# Fitting an antibody to a LIM domain protein

Burying a nonpolar surface is usually favorable, but burying a charge is costly unless a partner replaces the water it loses. This site on a LIM zinc-binding domain-containing protein from Spirochaetales presents both at once: its helices and connecting loop mix nonpolar side chains with acidic and basic ones.

The target: MKTLVCDVCKRPIQSPLKDRNYFHIEHRDLCEPCKDQLDMSLKPVMRAKHPFNYEWYQRLVMDSIEKAVSKGRF

The starting antibody Fv: VH: EVQLVQSGAEVKKPGSSVKVSCKASGGSFNDYAISWVRQAPGQGLEWMGAILLIIDLANYAQKFQGRVTITADESTSTAYMELSSLRSEDTAVYYCARGKNDGDVLEYWGQGTLVTVSS VL: NFMLTQPHSVSESPGKTVTISCTRSSGKIDKYRLQWYQQRPGSAPTTVIYEDSKRPSGVPDRFSGSIDSSSNSASLTISGLKTEDEADYYCQSSDSITDIVIFGGGTKLTVL

Co-folded model of the target and the binder:
Amino acid sequence: MKTLVCDVCKRPIQSPLKDRNYFHIEHRDLCEPCKDQLDMSLKPVMRAKHPFNYEWYQRLVMDSIEKAVSKGRF
Amino acid sequence: EVQLVQSGAEVKKPGSSVKVSCKASGGSFNDYAISWVRQAPGQGLEWMGAILLIIDLANYAQKFQGRVTITADESTSTAYMELSSLRSEDTAVYYCARGKNDGDVLEYWGQGTLVTVSS
Amino acid sequence: NFMLTQPHSVSESPGKTVTISCTRSSGKIDKYRLQWYQQRPGSAPTTVIYEDSKRPSGVPDRFSGSIDSSSNSASLTISGLKTEDEADYYCQSSDSITDIVIFGGGTKLTVL
Repeated sequence: MKTLVCDVCKRPIQSPLKDRNYFHIEHRDLCEPCKDQLDMSLKPVMRAKHPFNYEWYQRLVMDSIEKAVSKGRF
Repeated sequence: EVQLVQSGAEVKKPGSSVKVSCKASGGSFNDYAISWVRQAPGQGLEWMGAILLIIDLANYAQKFQGRVTITADESTSTAYMELSSLRSEDTAVYYCARGKNDGDVLEYWGQGTLVTVSS
Repeated sequence: NFMLTQPHSVSESPGKTVTISCTRSSGKIDKYRLQWYQQRPGSAPTTVIYEDSKRPSGVPDRFSGSIDSSSNSASLTISGLKTEDEADYYCQSSDSITDIVIFGGGTKLTVL
């Protein structure tokens, strides 16, 4: 049996259900609280973006996650 | 009223590093981006990079990738630009500028910091 | 990446109107925000036009900006030219995918 751990906060994910209490984004797994923090932090950046571009958004998401992984928090 | 106050002029030797500060006042520190722009004597404006303060994420011009590091300290409302492996062609006035969230509109500019690189 | 091309210099007499052009090399200029900055000798730049045609507070209405989609260019127009308008002027835009910022080469305005 494998123990799933949030890549950002390093806490174990109890009774993991994908897209319910954890989220797999590229090569990273985020618990729901960390995914919520990601979404909240990106909202003002996305609203200010003009023009919007999905390739830009994908890069922004992954860069933000990798920064948070290294810091242990968003 | 938004103000950007930069650290003082510096004289550096080739191969060394410089770290210029930019203290912001007025408005919320996390509501904007800080860009760094330099101007060599008699030359035009050259964008080096920016930091999006809300997410603490920097983006750099390809020319400076690997030599420049842009950071911010929210507790002091201060952004920093560090340029390493200095060469004589890095002699310039270095400006910080506050942009909107995505950093493409530079609304307010610091006074500039002269960095002279000479042997 | 793209380039923004400006004339190297322009000159005009006080009270007249001058127009400074800025041509984008790739990508449609009307899809990206375009700014104009004024830099007087020995001073930091200041913003005179943002988002194509908007003026910051305190910038006189004799400064105007426009976009010409057919020539893929922007124009800064200064009417009622004053001697204090003698400065370098830079256009600036960005690439929405990479978020890099590009300045034009600058235009020296001389007021004779």

All structures and binding changes here are computed by a model that judges predicted interfaces, and none is measured. Antibody residues are marked VH or VL and numbered sequentially along each chain. Each design is made from, and compared with, the best so far, called the template.

## CDR-H2 and the light-chain loops

Problem: VH Ile55 rests against target Ser41, Leu42 and Val45. What does shortening it with I55V do?

Solution: The design is predicted to bind better and becomes the template. VH Val55 keeps only Ser41, but VH Ile54 now reaches that serine too, and VH Leu57 gains target Ser64 and Lys67. The smaller side chain may let its neighbors settle closer.

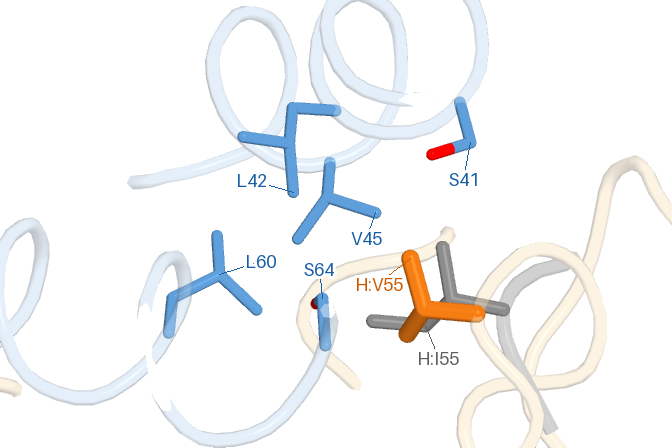
VH I55V, with the old side chain gray, the new one orange, and target Ser41, Leu42 and Val45 blue. These views use one predicted model apiece and draw its polar contacts as dashes; the description keeps to bonds found in a majority of the models.

Problem: VH Asp56 forms salt bridges with target Lys67 and Lys71, VL Tyr32 touches target Pro51, and VL Ile97 meets target Asn53 and Arg59. How does VH D56N with VL Y32R/I97Q fare?

Solution: It is far less likely to bind, by the model, which finds no reliable placement for it. Neutralizing the aspartate may contribute, but the replacements cannot be separated.

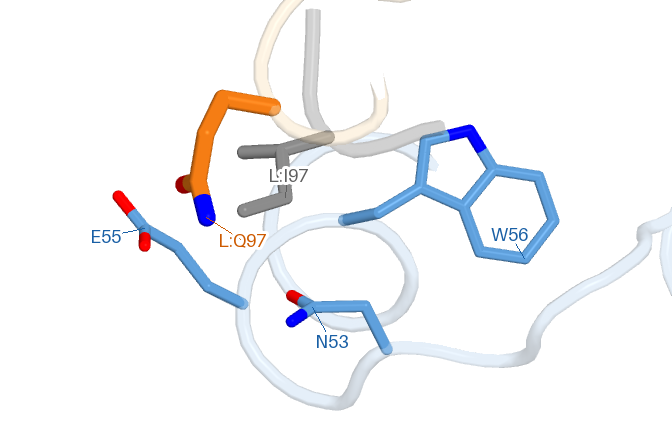
VL I97Q, laid onto the template's pose, near target Asn53, Glu55 and Trp56.

Problem: VH Leu57 lies along target Asp63, Ser64 and Lys67. VL Lys31 and Ser96 touch target Pro51, and the serine's backbone hydrogen-bonds to target Lys49. What follows from VH L57T with VL K31I/S96D?

Solution: Predicted binding is far worse, and the template stays. The modelled complex is too uncertain to show which replacement is responsible.

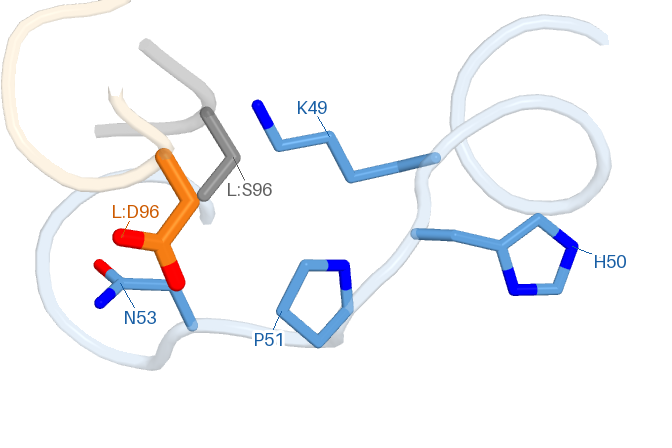
VL S96D beside target Lys49, His50, Pro51 and Asn53.

## Target Ala48 and the adjoining loop

Problem: VL Ser96, in CDR-L3, contacts target Lys49 and Pro51. What happens with an aromatic ring there, in S96Y?

Solution: The design is predicted to bind worse. The tyrosine keeps those contacts, adds target His50 and Asn53, and hydrogen-bonds to the backbone of target Pro51 and Phe52. However, VL Tyr32 loses Pro51 and VH Asp102 loses target Ala48, suggesting that the ring gains ground at its neighbors' expense.

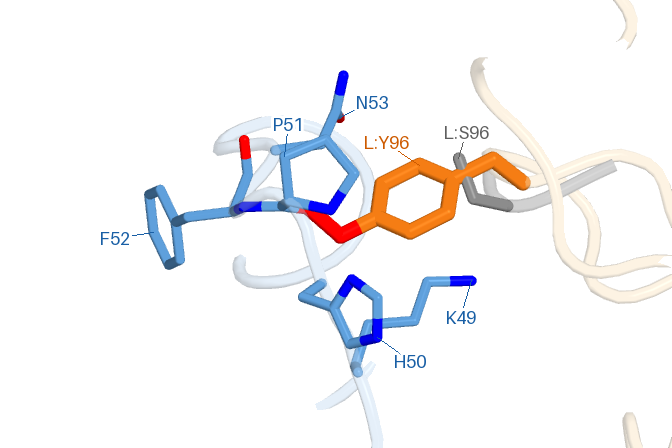
VL S96Y and the target stretch from Lys49 to Asn53.

Problem: VH Ile54 touches target Ser41 and Pro44, and VH Asp102 touches target Ala48. VL Arg33 hydrogen-bonds to that alanine's backbone and leans on target His50. What about VH I54V/D102E with VL R33W?

Solution: The model rates binding far less likely and gives no dependable structure. Tryptophan may be unable to reproduce the arginine's hydrogen bond, though this design does not isolate that effect.

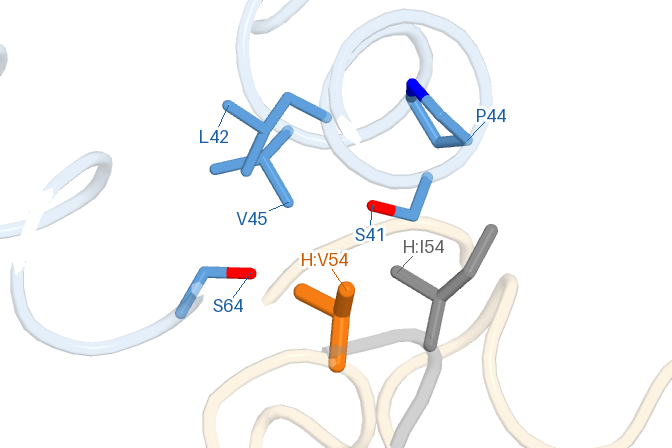
VH I54V near target Ser41, Leu42, Pro44 and Val45.

Problem: VL Ser96 sits against target Pro51, with its backbone bonded to target Lys49. How does an acid, S96E, do there?

Solution: It is predicted to bind worse. The glutamate keeps the backbone bond and hydrogen-bonds to target Asn53 but gives up Pro51, while VL Ile97 shifts from Asn53 to target Glu55. As with tyrosine, VL Asp99 gains a salt bridge to target Arg59 without a net benefit. A small residue seems to suit position 96.

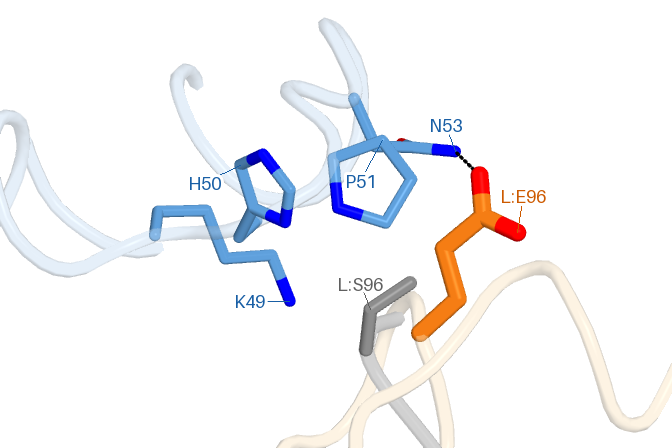
VL S96E with target Lys49, His50, Pro51 and Asn53.

Problem: In CDR-H3, VH Lys100 has no consistent partner and VH Asn101 touches target Val45. VL Lys31 touches target Pro51. What comes of VH K100L/N101P with VL K31G?

Solution: This design is predicted to bind far better, and all three replacements enter the template. VH Pro101 nestles against target Pro44, Val45 and Ala48, whereas VH Leu100 and VL Gly31 only graze the target. A rigid, nonpolar ring plausibly suits that patch, and shedding two lysines may help near a lysine-rich surface, but no single replacement can take the credit.

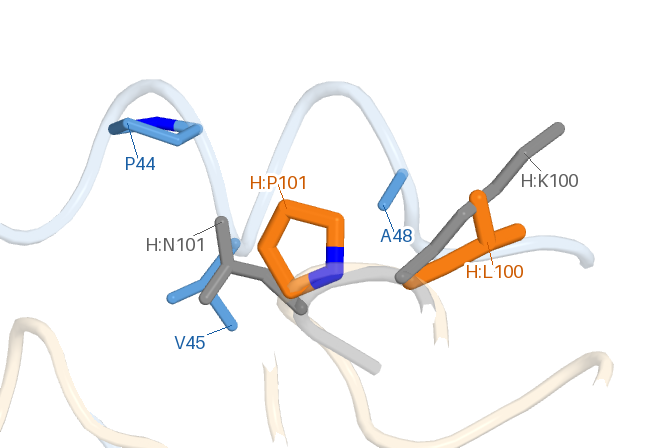
VH K100L/N101P beside target Pro44, Val45 and Ala48.

## CDR-H2, CDR-L3 and the target's lysines

Problem: VH Val55 touches target Ser41, VH Asp102 lies against target Ala48 and Lys49, and VL Ile97 contacts target Asn53 and Arg59. How does VH V55M/D102E with VL I97E compare?

Solution: Binding is far less likely, by the model, and no clear arrangement emerges. Longer VH side chains could crowd the interface, or the new VL charge could be poorly placed.

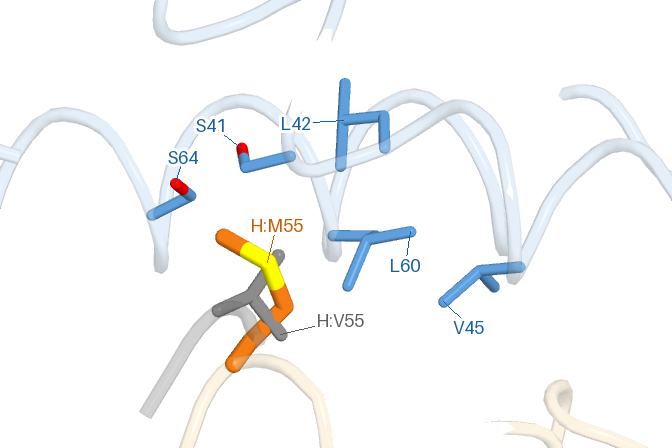
VH V55M among target Ser41, Leu42, Val45, Leu60 and Ser64.

Problem: VH Asp56 now rests on target Lys67 and pairs with target Lys71. What does D56E, the same charge on a longer arm, do?

Solution: The design is predicted to bind worse. The salt bridge to Lys71 survives but the Lys67 contact goes, so aspartate's shorter reach probably fits these lysines better.

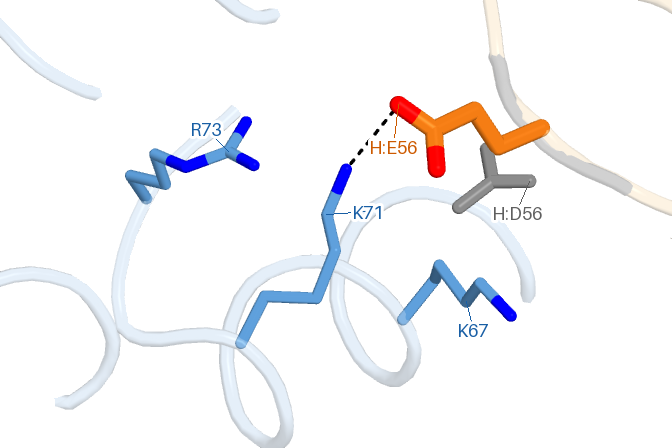
VH D56E with target Lys67, Lys71 and Arg73.

Problem: VH Leu57 contacts target Asp63 and Lys67. Does moving its branch point, with L57I, matter?

Solution: Predicted binding is about the same, so the template keeps leucine. Isoleucine trades Lys67 for target Ser64. Elsewhere, VH Val55 gains target Val45, the VL Asp95 backbone bonds to target Lys49, and VL Ile97 loses target Asn53. These shifts appear to cancel out.

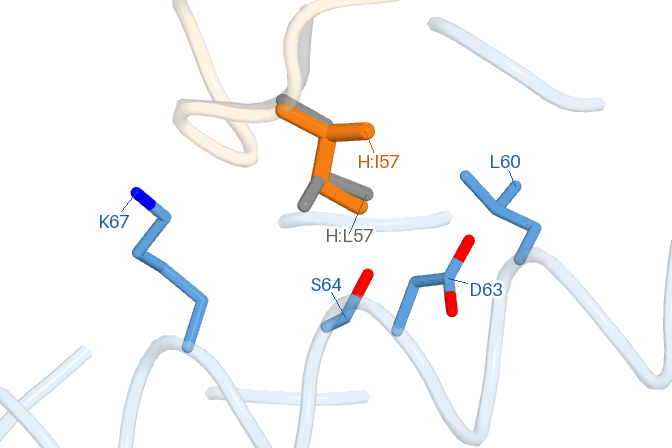
VL-adjacent heavy-chain replacement VH L57I with target Leu60, Asp63, Ser64 and Lys67.

Problem: VL Asp99 forms a salt bridge with target Lys49 and a hydrogen bond to target Trp56. What is the effect of D99Y?

Solution: By the model, this design is far less likely to bind. Tyrosine lies against Trp56 but makes neither polar interaction. Contact with the ring apparently cannot replace a carboxylate that satisfies both a lysine's charge and a tryptophan's NH.

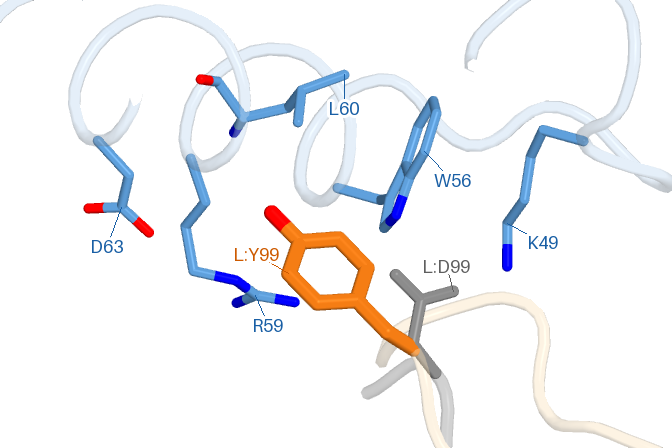
VL D99Y near target Lys49, Trp56 and Arg59.

Problem: VH Asp56 touches target Lys67 and is paired with target Lys71. How does a neutral amide, D56Q, behave?

Solution: It is predicted to bind far worse, with no trustworthy model of the complex. Glutamine is about the size of glutamate, which costs less, so the negative charge probably matters in its own right.

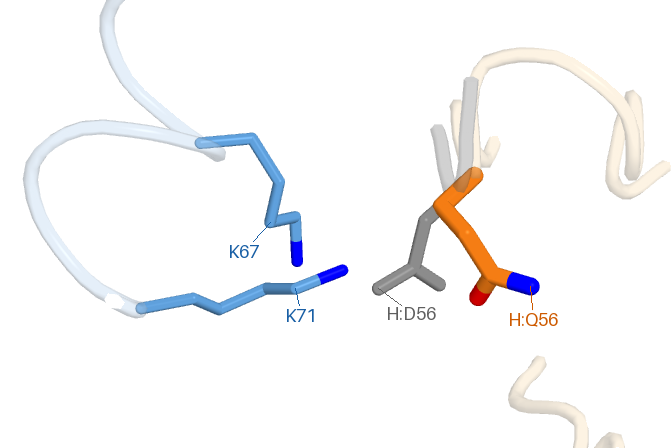
VH D56Q, laid onto the template's pose, beside target Lys67 and Lys71.

## The helical patch around target Pro44

Problem: VH Pro101 covers target Pro44, Val45 and Ala48, VH Asp102 meets target Ala48 and Lys49, and VL Ser96 meets target Lys49 and Pro51. Where does VH P101N/D102W with VL S96D lead?

Solution: The prediction is far worse binding, without a settled position for the antibody. Losing the proline, adding a bulky tryptophan and charging VL position 96 could each contribute.

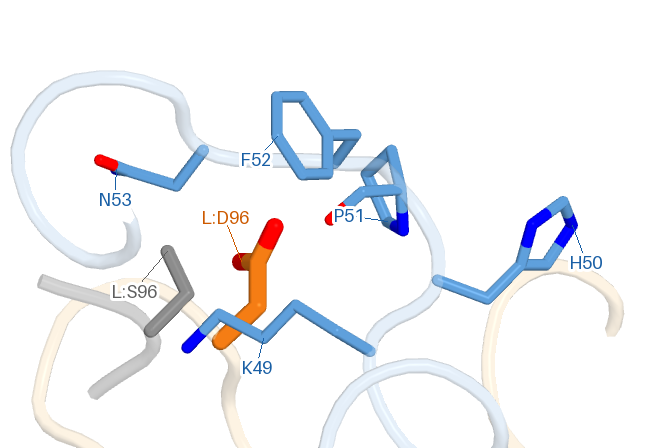
VL S96D alongside target Lys49, His50, Pro51, Phe52 and Asn53.

Problem: VH Asp56 engages target Lys67 and Lys71, VH Leu57 touches target Asp63 and Lys67, and VH Pro101 sits on the target's Pro44 patch. What does VH D56N/L57K/P101W do?

Solution: This design is far less likely to bind, by the model, and cannot be placed with confidence. It removes an acid and adds a base near target lysines while enlarging position 101, so repulsion and crowding are both plausible.

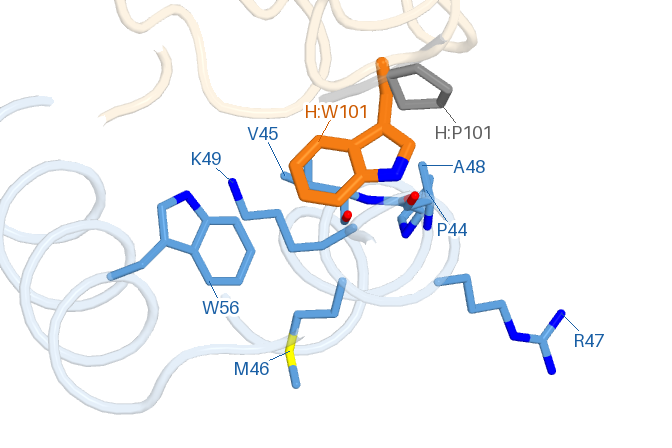
VH P101W, laid onto the template's pose, near target Pro44, Val45, Ala48 and Trp56.

Problem: VH Ile54 leans on target Ser41 and Pro44. What happens when I54S makes it small and polar?

Solution: The design is predicted to bind better and becomes the template. Serine keeps Pro44 and hydrogen-bonds to the backbone of Ser41. VH Val55 gains target Leu42 and Val45, and VH Asp56 exchanges its packing against target Lys67 for a backbone hydrogen bond. Less bulk and a well-placed hydroxyl seem to seat CDR-H2 more snugly.

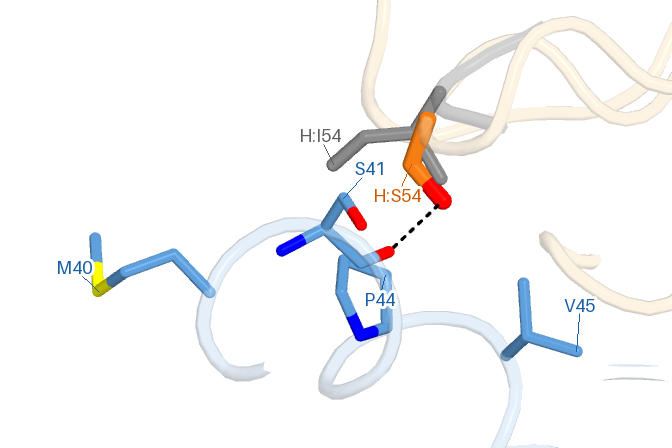
VH I54S with target Met40, Ser41, Pro44 and Val45.

## The interface as a whole

The best design carries VH I54S/I55V/K100L/N101P and VL K31G. It is predicted to bind far better than the start, with a confidently modelled interface.

Its sequence: VH: EVQLVQSGAEVKKPGSSVKVSCKASGGSFNDYAISWVRQAPGQGLEWMGAILLSVDLANYAQKFQGRVTITADESTSTAYMELSSLRSEDTAVYYCARGLPDGDVLEYWGQGTLVTVSS VL: NFMLTQPHSVSESPGKTVTISCTRSSGKIDGYRLQWYQQRPGSAPTTVIYEDSKRPSGVPDRFSGSIDSSSNSASLTISGLKTEDEADYYCQSSDSITDIVIFGGGTKLTVL

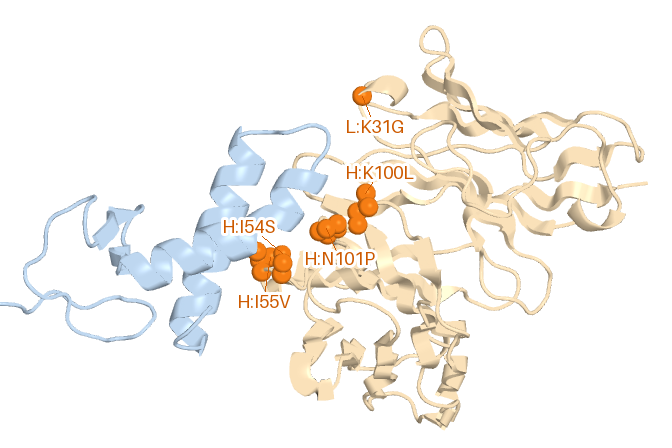
The final complex, with the target pale blue, the antibody pale orange and side chains that differ from the start as orange spheres.

The predictions favor compact residues against the target helix from Ser41 to Ala48: a small hydrogen-bonding serine at VH 54, valine at VH 55 and probably proline at VH 101, although its gain is shared with VH Leu100 and VL Gly31. At VH 57, leucine and isoleucine serve about equally.

They also favor aspartates facing the target's lysines, at VH 56 for Lys67 and Lys71 and at VL 99 for Lys49 and nearby Trp56. Beside target Pro51, serine is preferred at VL 96. VH Asp102 and VL Tyr32, Arg33 and Ile97 complete the interface, but are varied only in combinations, so their individual needs remain uncertain.

The predictions argue against replacing the aspartate at VH 56 or VL 99 with a neutral residue, lengthening the one at VH 56, or putting a bulky or acidic side chain at VL 96, even one that makes extra contacts of its own.